Side-chain preferences of a nanobody against a DUF3349 protein

The target is a DUF3349 domain-containing protein from Limnothrix, represented by this sequence: MLLPPAIRDYVKAQFPIEQQETVLGILVNYPQDPAATAHTEQVLMAALTLAGGNLGQLKAYVEVAIEDEAELLGWAAAEGMHP

The starting binder is a nanobody of 118 residues: QVQLQESGGGLVQAGGSLRLSCAASGTIIKIYLSGWYRQAPGKEREFVATITSGGNTYYADSVKGRFTISRDNAKNTVYLQMNSLKPEDTAVYYCAVLVRSGASGSYWGQGTQVTVSS

Modelled complex:
Amino acid sequence: MLLPPAIRDYVKAQFPIEQQETVLGILVNYPQDPAATAHTEQVLMAALTLAGGNLGQLKAYVEVAIEDEAELLGWAAAEGMHP
Amino acid sequence: QVQLQESGGGLVQAGGSLRLSCAASGTIIKIYLSGWYRQAPGKEREFVATITSGGNTYYADSVKGRFTISRDNAKNTVYLQMNSLKPEDTAVYYCAVLVRSGASGSYWGQGTQVTVSS
């Protein structure tokens, strides 16, 4: 597992235990640039935060991130978007 | 610059069906995500369904198997087919999109009432 502790701890706290392995698998398979690890962590944390513990929403936000990371980060920063 | 208009709500008996539409108008460069959310009186807004730019769909557990999200890209319209409706589906349904329309942004419709009588 290449995921940092902050992301692993967030998954453990926010997702049902029966879904946690699936969630971690989605995040591990996220396209990563070894030279941009901090940026990738920011993107993954944004997707997790937007998903709010919902697996289907996480899958959707990860798809947005793969398509356009800057767009996902902008969306996560917008206050009017989130439940 | 982007406006969303929901339609198709109404009163229906339990076991019935409705089809909601959400037409997006204005300056739209790209739609990254479209979705439906609902809010019942006295409750927080909850996720119902989303469809991504790639066409993948995701649902809340409470509606899976009964509701289907779809879209018509030529019309910038997203749909929610709601089958086997239950009284607990009664809510105001909102569509929402994440779009690029100059600046990045999210937009929400004004909502359409769905009432399911027992």
């Amino acid at each position: 597992m290449l995921l940092p502790p902050a992301i692993r701890d967030y998954v453990k706290a926010q997702f049902p235990i029966e879904q946690q392995e699936t969630v971690l698998g989605i995040l591990v398979n996220y396209p990563q640039d070894p030279a941009a690890t901090a940026h990738t962590e920011q993107v993954l944390m944004a997707a997790l935060t937007l998903a709010g513990g919902n697996l289907g929403q996480l899958k959707a936000y990860v798809e947005v991130a793969i398509e356009d990371e800057a767009e996902l980060l902008g969306w996560a920063a917008a206050e009017g978007m989130h439940p | 610059q982007v406006q969303l208009q929901e339609s198709g709500g109404g009163l229906v008996q339990a076991g019935g069906s409705l089809r909601l539409s959400c037409a997006a108008s204005g300056t739209i460069i790209k739609i990254y995500l479209s979705g439906w959310y609902r809010q019942a009186p006295g409750k927080e807004r909850e996720f119902v369904a989303t469809i991504t730019s790639g066409g993948n769909t995701y649902y809340a557990d409470s509606v899976k198997g009964r509701f289907t999200i779809s879209r018509d890209n030529a019309k910038n319209t997203v749909y929610l087919q709601m089958n086997s409706l239950k009284p607990e589906d009664t809510a105001v349904y909102y569509c929402a999109v994440l779009v690029r329309s100059g600046a990045s942004g999210s937009y929400w419709g004004q909502g359409t009432q769905v009432t399911v009588s027992s």

The site is mostly helical, with a nonpolar patch of target A60, Y61, V64 and W75 beside the acidic E63, E67, D68 and E71. At the start, the binder's CDR1 loop lies over target Y61, V64 and E67, CDR2 gathers around E63, and CDR3 reaches E71 and W75. All structures and binding outcomes here are computed predictions, and none comes from an experiment. Each variant is built from, and compared with, the best design so far, called the parent. Swap positions always refer to the binder.

The first variant swaps L to F at position 33, Y to K at 58 and R to H at 100, with a strongly negative predicted effect. In the parent, binder L33 rests on target Y61 and V64, binder Y58 hydrogen-bonds to target E63, and binder R100 pairs with target D68 and E71. No reliable pose emerges to show which disruption matters.

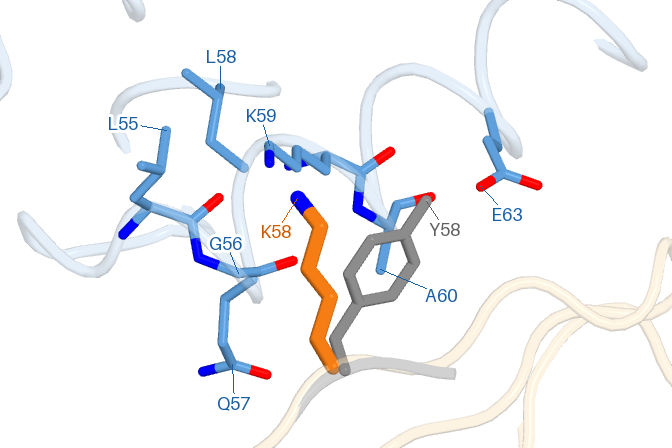
Y to K at position 58, overlaid on the parent's pose near target K59, A60 and E63, with the old side chain gray, the new orange and the target blue. Each close-up shows one of several predicted models, with close polar atoms joined by dashes; the text goes by what most predictions agree on, which may be fewer bonds.

Swapping T to R at position 52 and S to N at 106 also has a strongly negative predicted effect, and the binder cannot be placed with confidence. Its small T52 fits against target A60 and hydrogen-bonds to E63, so arginine may be too long despite its complementary charge.

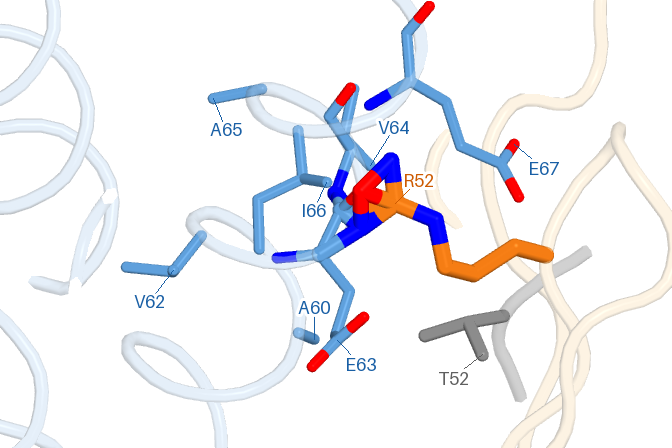
T to R at position 52, near target A60, E63 and V64.

For V to L at position 99 with S to R at 101, the predicted effect is positive. Binder L99 gains a backbone hydrogen bond to target W75. Binder R101 makes another to target E71 and lies along E71, G74 and W75, where serine had no lasting contact. These gains appear to outweigh the lost bonds from binder R100 and S104 to target E71. This variant becomes the parent.

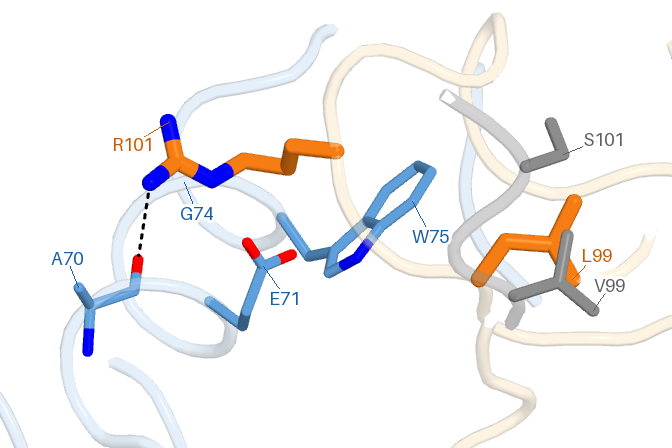
S to R at position 101 and V to L at 99, near target E71, G74 and W75, with the old binder overlaid on the new pose.

The next variant swaps K to G at position 30, L to V at 99 and R to S at 101, and the predicted effect is strongly negative. It surrenders the new CDR3 contacts along with the salt bridge from binder K30 to target E67, and the pose shifts.

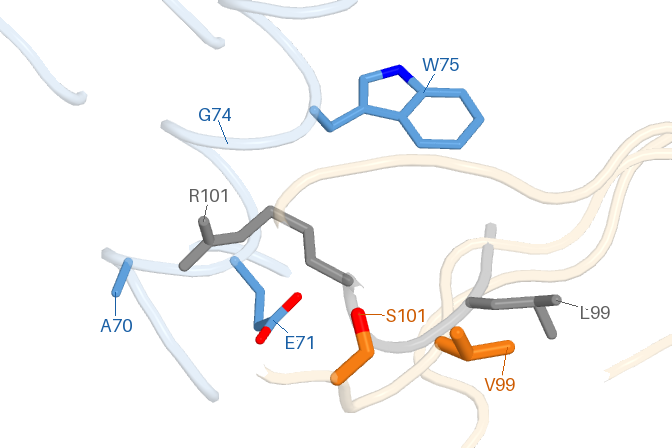
R to S at position 101 and L to V at 99, near target E71, G74 and W75.

Together, N to Q at position 56, S to T at 104 and S to D at 106 have a large negative predicted effect. The longer glutamine loses asparagine's hydrogen bond to target E63, and binder Y58 stops packing against that glutamate. Neither new CDR3 residue holds a contact, although aspartate's charge may suit this acidic surface poorly.

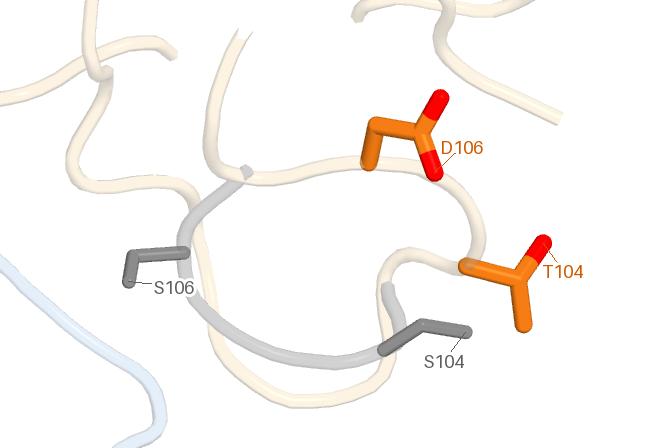
S to D at position 106 and S to T at 104, with the old binder overlaid on the new pose and no target residue close enough to draw.

With T to V at position 52, S to V at 104 and G to N at 105, the predicted effect is negative. Binder V52 still touches target A60 and E63 but lacks the hydroxyl for a hydrogen bond. The CDR3 swaps add little, while binder L33 loses target A60 and binder R101 loses target W75. Any of these losses could contribute.

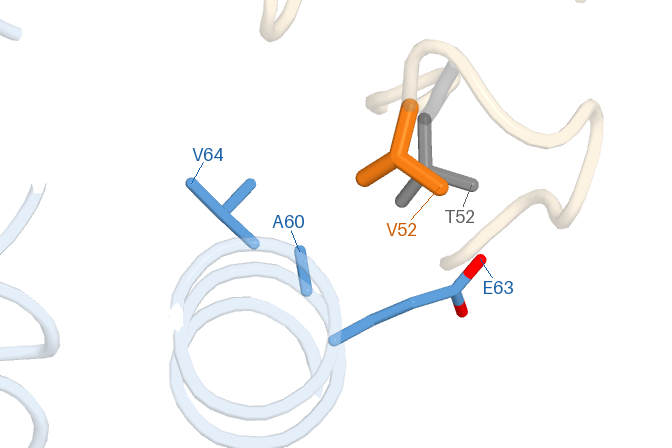
T to V at position 52, near target A60, E63 and V64.

Swapping T to P at position 50 and R to G at 101 gives a negative predicted effect. Proline settles against target A60, and glycine keeps the backbone bond to target E71. However, arginine's packing disappears, as does the bond from binder L99 to target W75, and new contacts farther along the chain apparently fail to compensate.

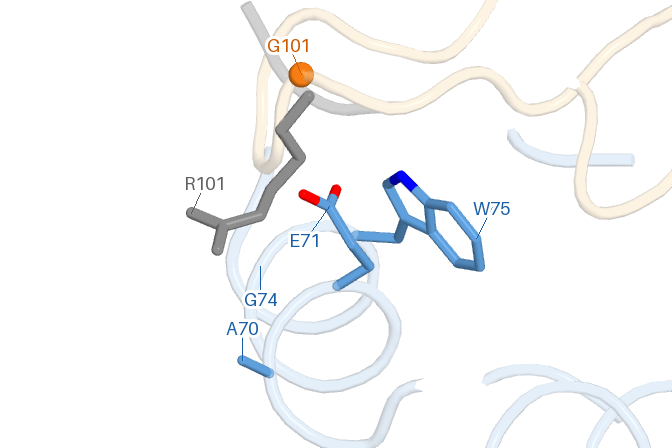
R to G at position 101, near target E71, G74 and W75.

For L to V at position 99, G to F at 105 and S to T at 106, the predicted effect is strongly negative. Binder positions 99 and 101 both lose their backbone bonds, and phenylalanine finds no steady partner. Since R101 is still present, leucine at 99 may help hold the loop in position.

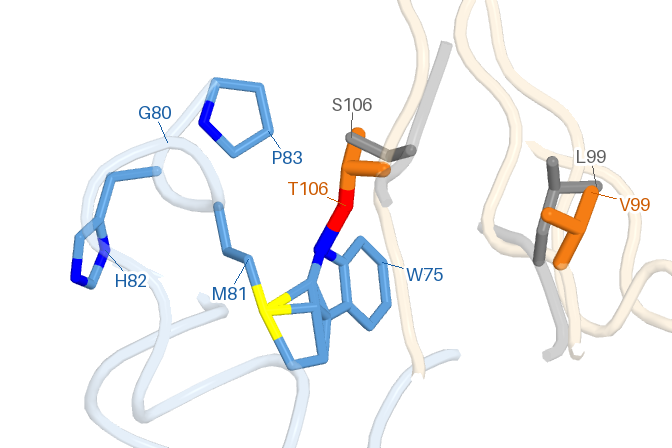
S to T at position 106 and L to V at 99, with target W75, G80 and M81.

A variant carrying L to I at position 98, R to V at 101 and S to T at 104 has a negative predicted effect. Isoleucine keeps target W75 but misses Y61 and V64, which leucine reaches. The backbone bonds at binder positions 99 and 101 vanish again, although threonine adds a hydrogen bond to target E71.

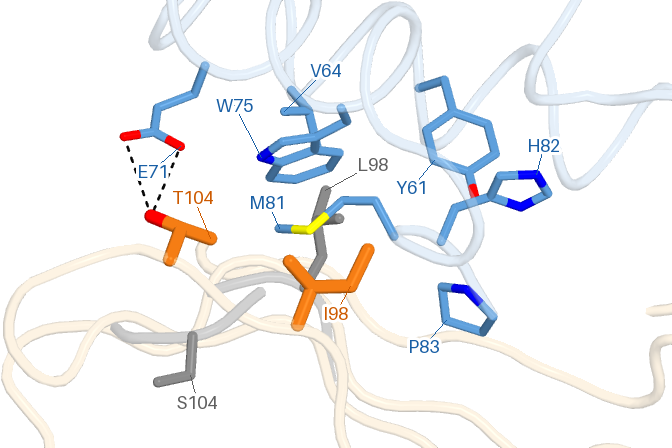
L to I at position 98 and S to T at 104, with target Y61, V64, E71 and W75.

When Y to R at position 32 joins L to Y at 98 and S to R at 106, the predicted effect is positive. Binder R32 trades tyrosine's hydrogen bond to target D68 for salt bridges with E67 and E71. Binder Y98 retains packing against target Y61 and W75 and hydrogen-bonds to E79, which binder R106 also holds through a salt bridge and a backbone bond. The pose shifts, moving binder L33 from target A60 and V64 toward W75 and breaking the salt bridge of binder K30. Better pairing with the acidic surface plausibly explains the gain, and all three swaps pass into the new parent.

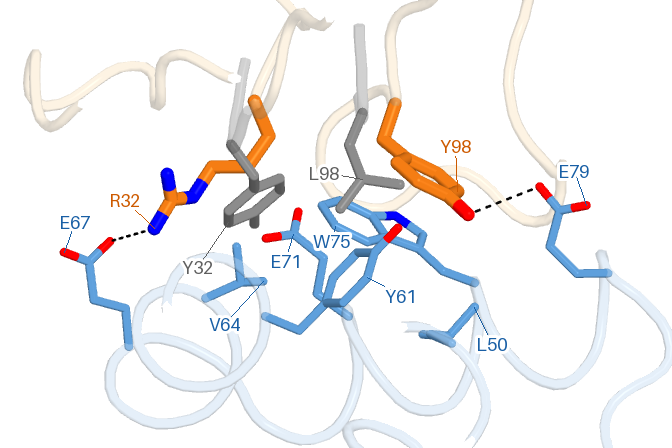
Y to R at position 32 and L to Y at 98, with target Y61, E67, E71, W75 and E79.

On this parent, Y to K at position 58, G to V at 105 and R to F at 106 have a strongly negative predicted effect. No dependable pose results. The swaps remove both the ring covering target G56, K59 and A60 and the charge paired with target E79.

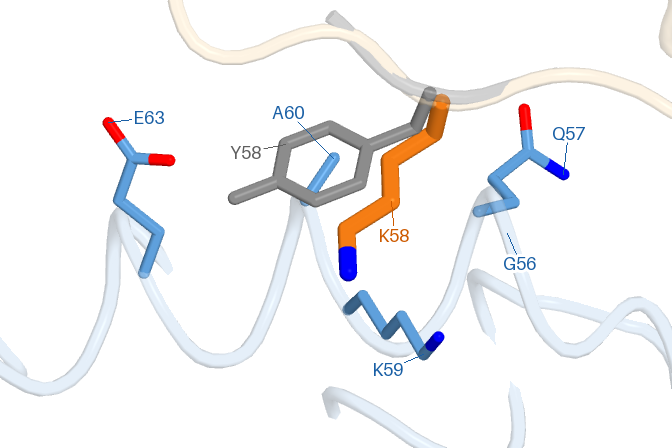
Y to K at position 58, overlaid on the parent's pose near target G56, K59, A60 and E63.

Swapping T to S at positions 50 and 52 and Y to R at 58 is likewise strongly negative in its predicted effect, leaving the placement uncertain. Each serine keeps a hydroxyl but sheds a methyl group, and flexible arginine may be unable to reproduce tyrosine's flat packing and hydrogen bond to target E63.

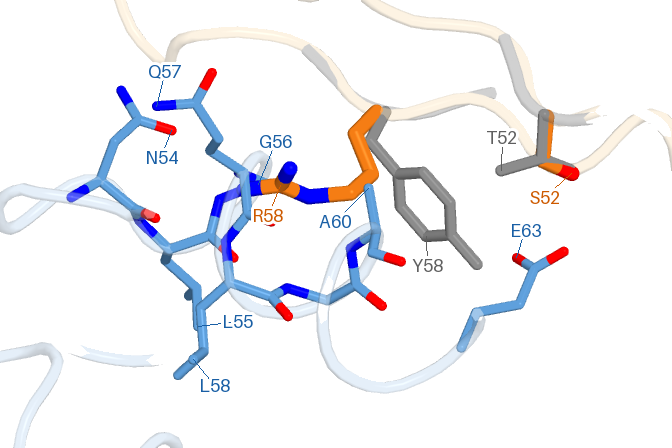
Y to R at position 58 and T to S at 52, overlaid on the parent's pose near target G56, A60 and E63.

For L to R at position 33 with S to G at 104, the predicted effect is strongly negative, and no convincing complex is modelled. Binder S104 only grazes the target, whereas binder L33 nestles against target Y61 and W75, so burying a charge at 33 is the likelier problem.

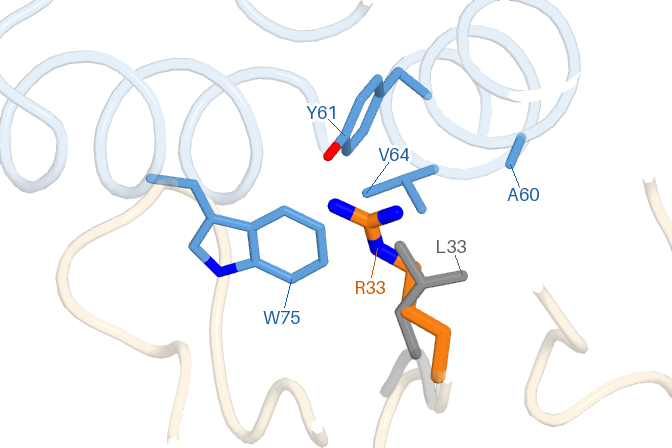
L to R at position 33, overlaid on the parent's pose near target Y61, V64 and W75.

Pairing R to K at position 32 with Y to R at 58 produces a large negative predicted effect, again without a trustworthy pose. Lysine keeps the charge but may not bridge target E67 and E71 as arginine does. Its influence cannot be separated from the loss of binder Y58.

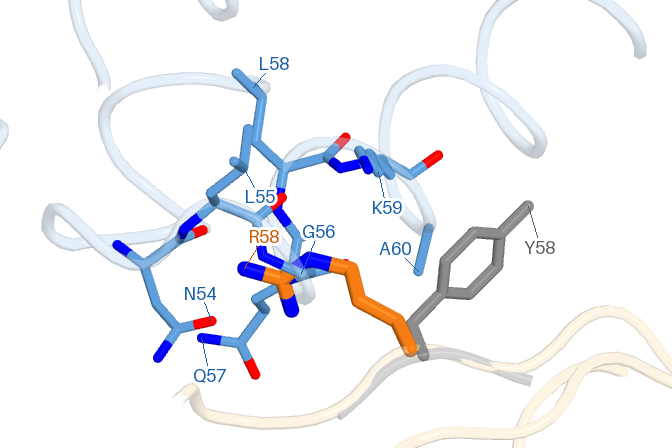
Y to R at position 58, overlaid on the parent's pose near target G56, K59 and A60.

With L to W at position 33, Y to K at 98 and G to D at 105, the predicted effect is strongly negative. The pose is unresolved, but tryptophan may crowd target Y61 and W75, lysine removes a ring that lay against both, and aspartate adds negative charge near target E79.

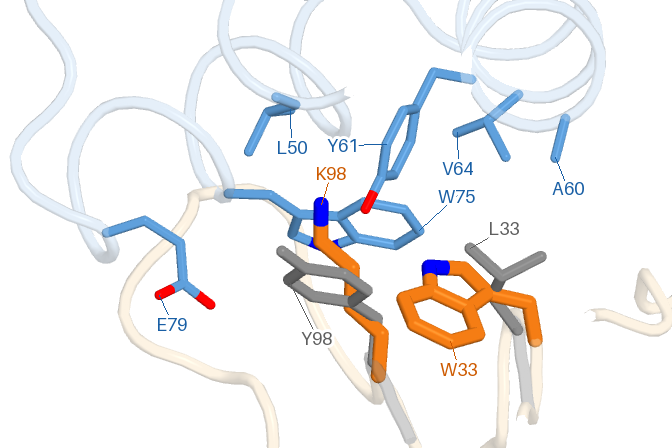
Y to K at position 98 and L to W at 33, overlaid on the parent's pose near target Y61, W75 and E79.

Another variant swaps R to Y at position 32, L to F at 33 and Y to K at 58, and its predicted effect is strongly negative. It gives up the charge facing target E67 and E71 and repeats two swaps from the first variant, which also lacked a reliable pose.

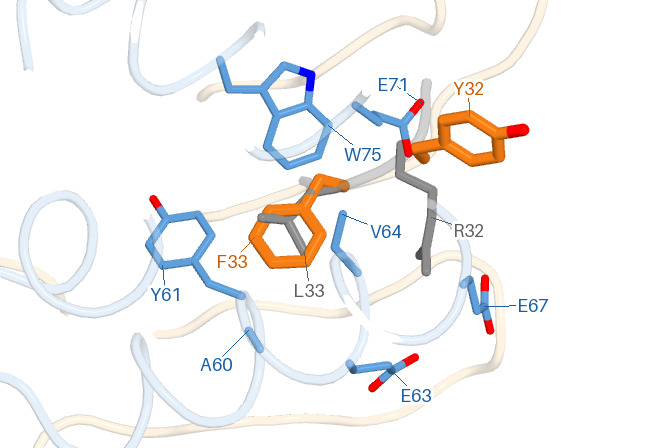
R to Y at position 32 and L to F at 33, overlaid on the parent's pose near target Y61, E67, E71 and W75.

Swapping T to K at position 52 and S to V at 104 has a strongly negative predicted effect, with no clear binding geometry. Binder S104 is peripheral, while binder T52 bonds to target E63. As with arginine earlier, a long charged side chain seems a poor fit at 52.

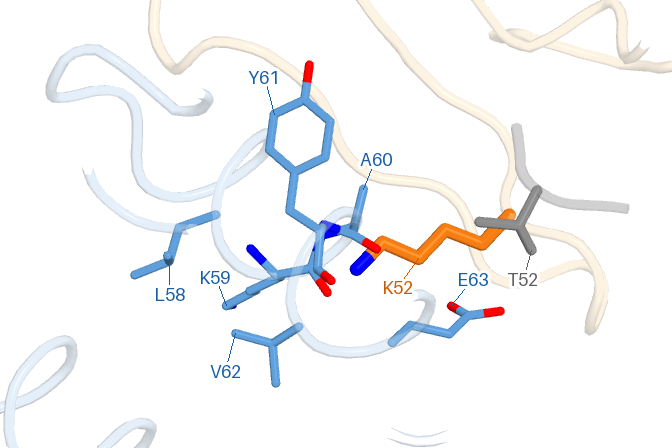
T to K at position 52, overlaid on the parent's pose near target K59, A60 and E63.

For Y to W at position 58, Y to D at 98 and G to Q at 102, the predicted effect is strongly negative. Tryptophan preserves the packing at 58 but loses the hydrogen bond to target E63. Aspartate bonds to target Y61 and glutamine makes a backbone bond to target W75, yet target E79 loses its tyrosine partner and its salt bridge with binder R106, perhaps through repulsion by the new acid.

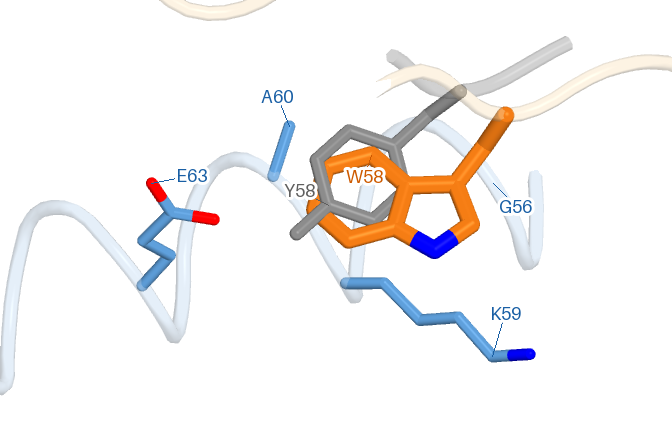
Y to W at position 58, near target G56, K59, A60 and E63.

Combining T to L at position 52, N to S at 56 and S to H at 104 gives a positive predicted effect, and all three are kept. Leucine gives up threonine's hydrogen bond but spreads across target A60, E63 and V64, the last of which valine did not reach in the earlier pose. Binder S56 maintains a hydrogen bond to target E63, while binder H104 merely brushes target A78. Wider nonpolar packing is a plausible cause, although no variant isolates it.

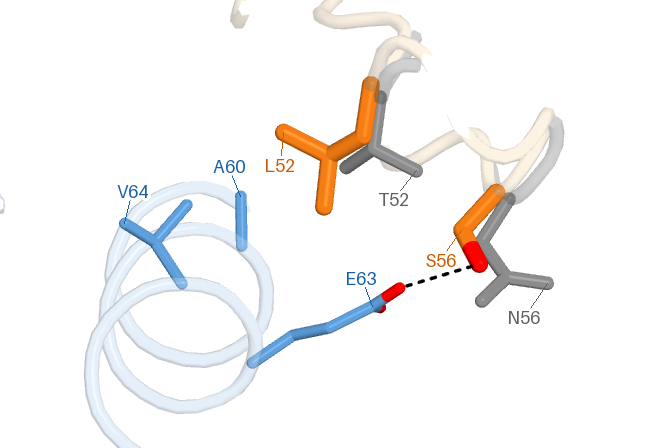
T to L at position 52 and N to S at 56, near target A60, E63 and V64.

This last variant is the best overall. It carries R32, L52, S56, Y98, L99, R101, H104 and R106, whose combined predicted effect relative to the start is strongly positive, and its interface is modelled with confidence.

Its sequence is: QVQLQESGGGLVQAGGSLRLSCAASGTIIKIRLSGWYRQAPGKEREFVATILSGGSTYYADSVKGRFTISRDNAKNTVYLQMNSLKPEDTAVYYCAVYLRRGAHGRYWGQGTQVTVSS

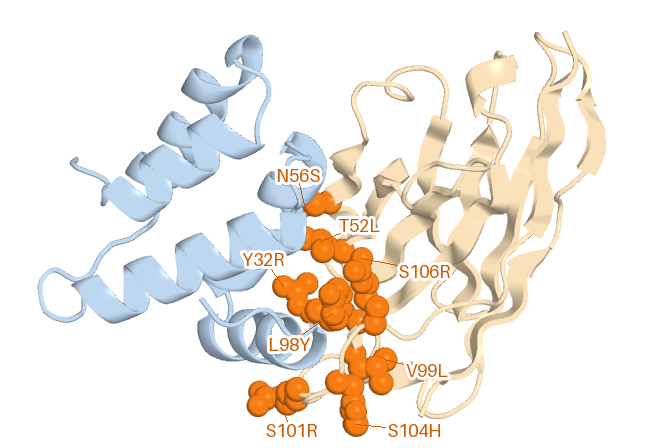
The final complex, with the target pale blue, the binder pale orange and side chains that differ from the start as orange spheres.

Because swaps always come in groups, preferences at single positions remain inferences. The predictions favor a binder that covers the target's nonpolar patch and pairs with the glutamates around it. Leucine at binder position 33 and tyrosine at 98 cover target Y61 and W75, and leucine at 52 covers target A60 and V64. Tyrosine at 58 supplies both a flat ring and a hydrogen bond to target E63, supported by a short polar residue at 56. Arginines at 32 and 106 meet target E67, E71 and E79, while leucine at 99 and arginine at 101 accompany backbone bonds to target W75 and E71. In the framework, binder F47 rests on target N54, G56 and Q57, and binder D61 bonds to target Q19.

The predictions disfavor variants that replace binder Y58, L99 or R101, put a bulkier or charged residue at 33, or place a charge at 52 or 98. Added acids in CDR3 also appear only in poorer variants. Even on this acidic surface, positive charge seems useful only where it can reach a glutamate without disturbing close packing.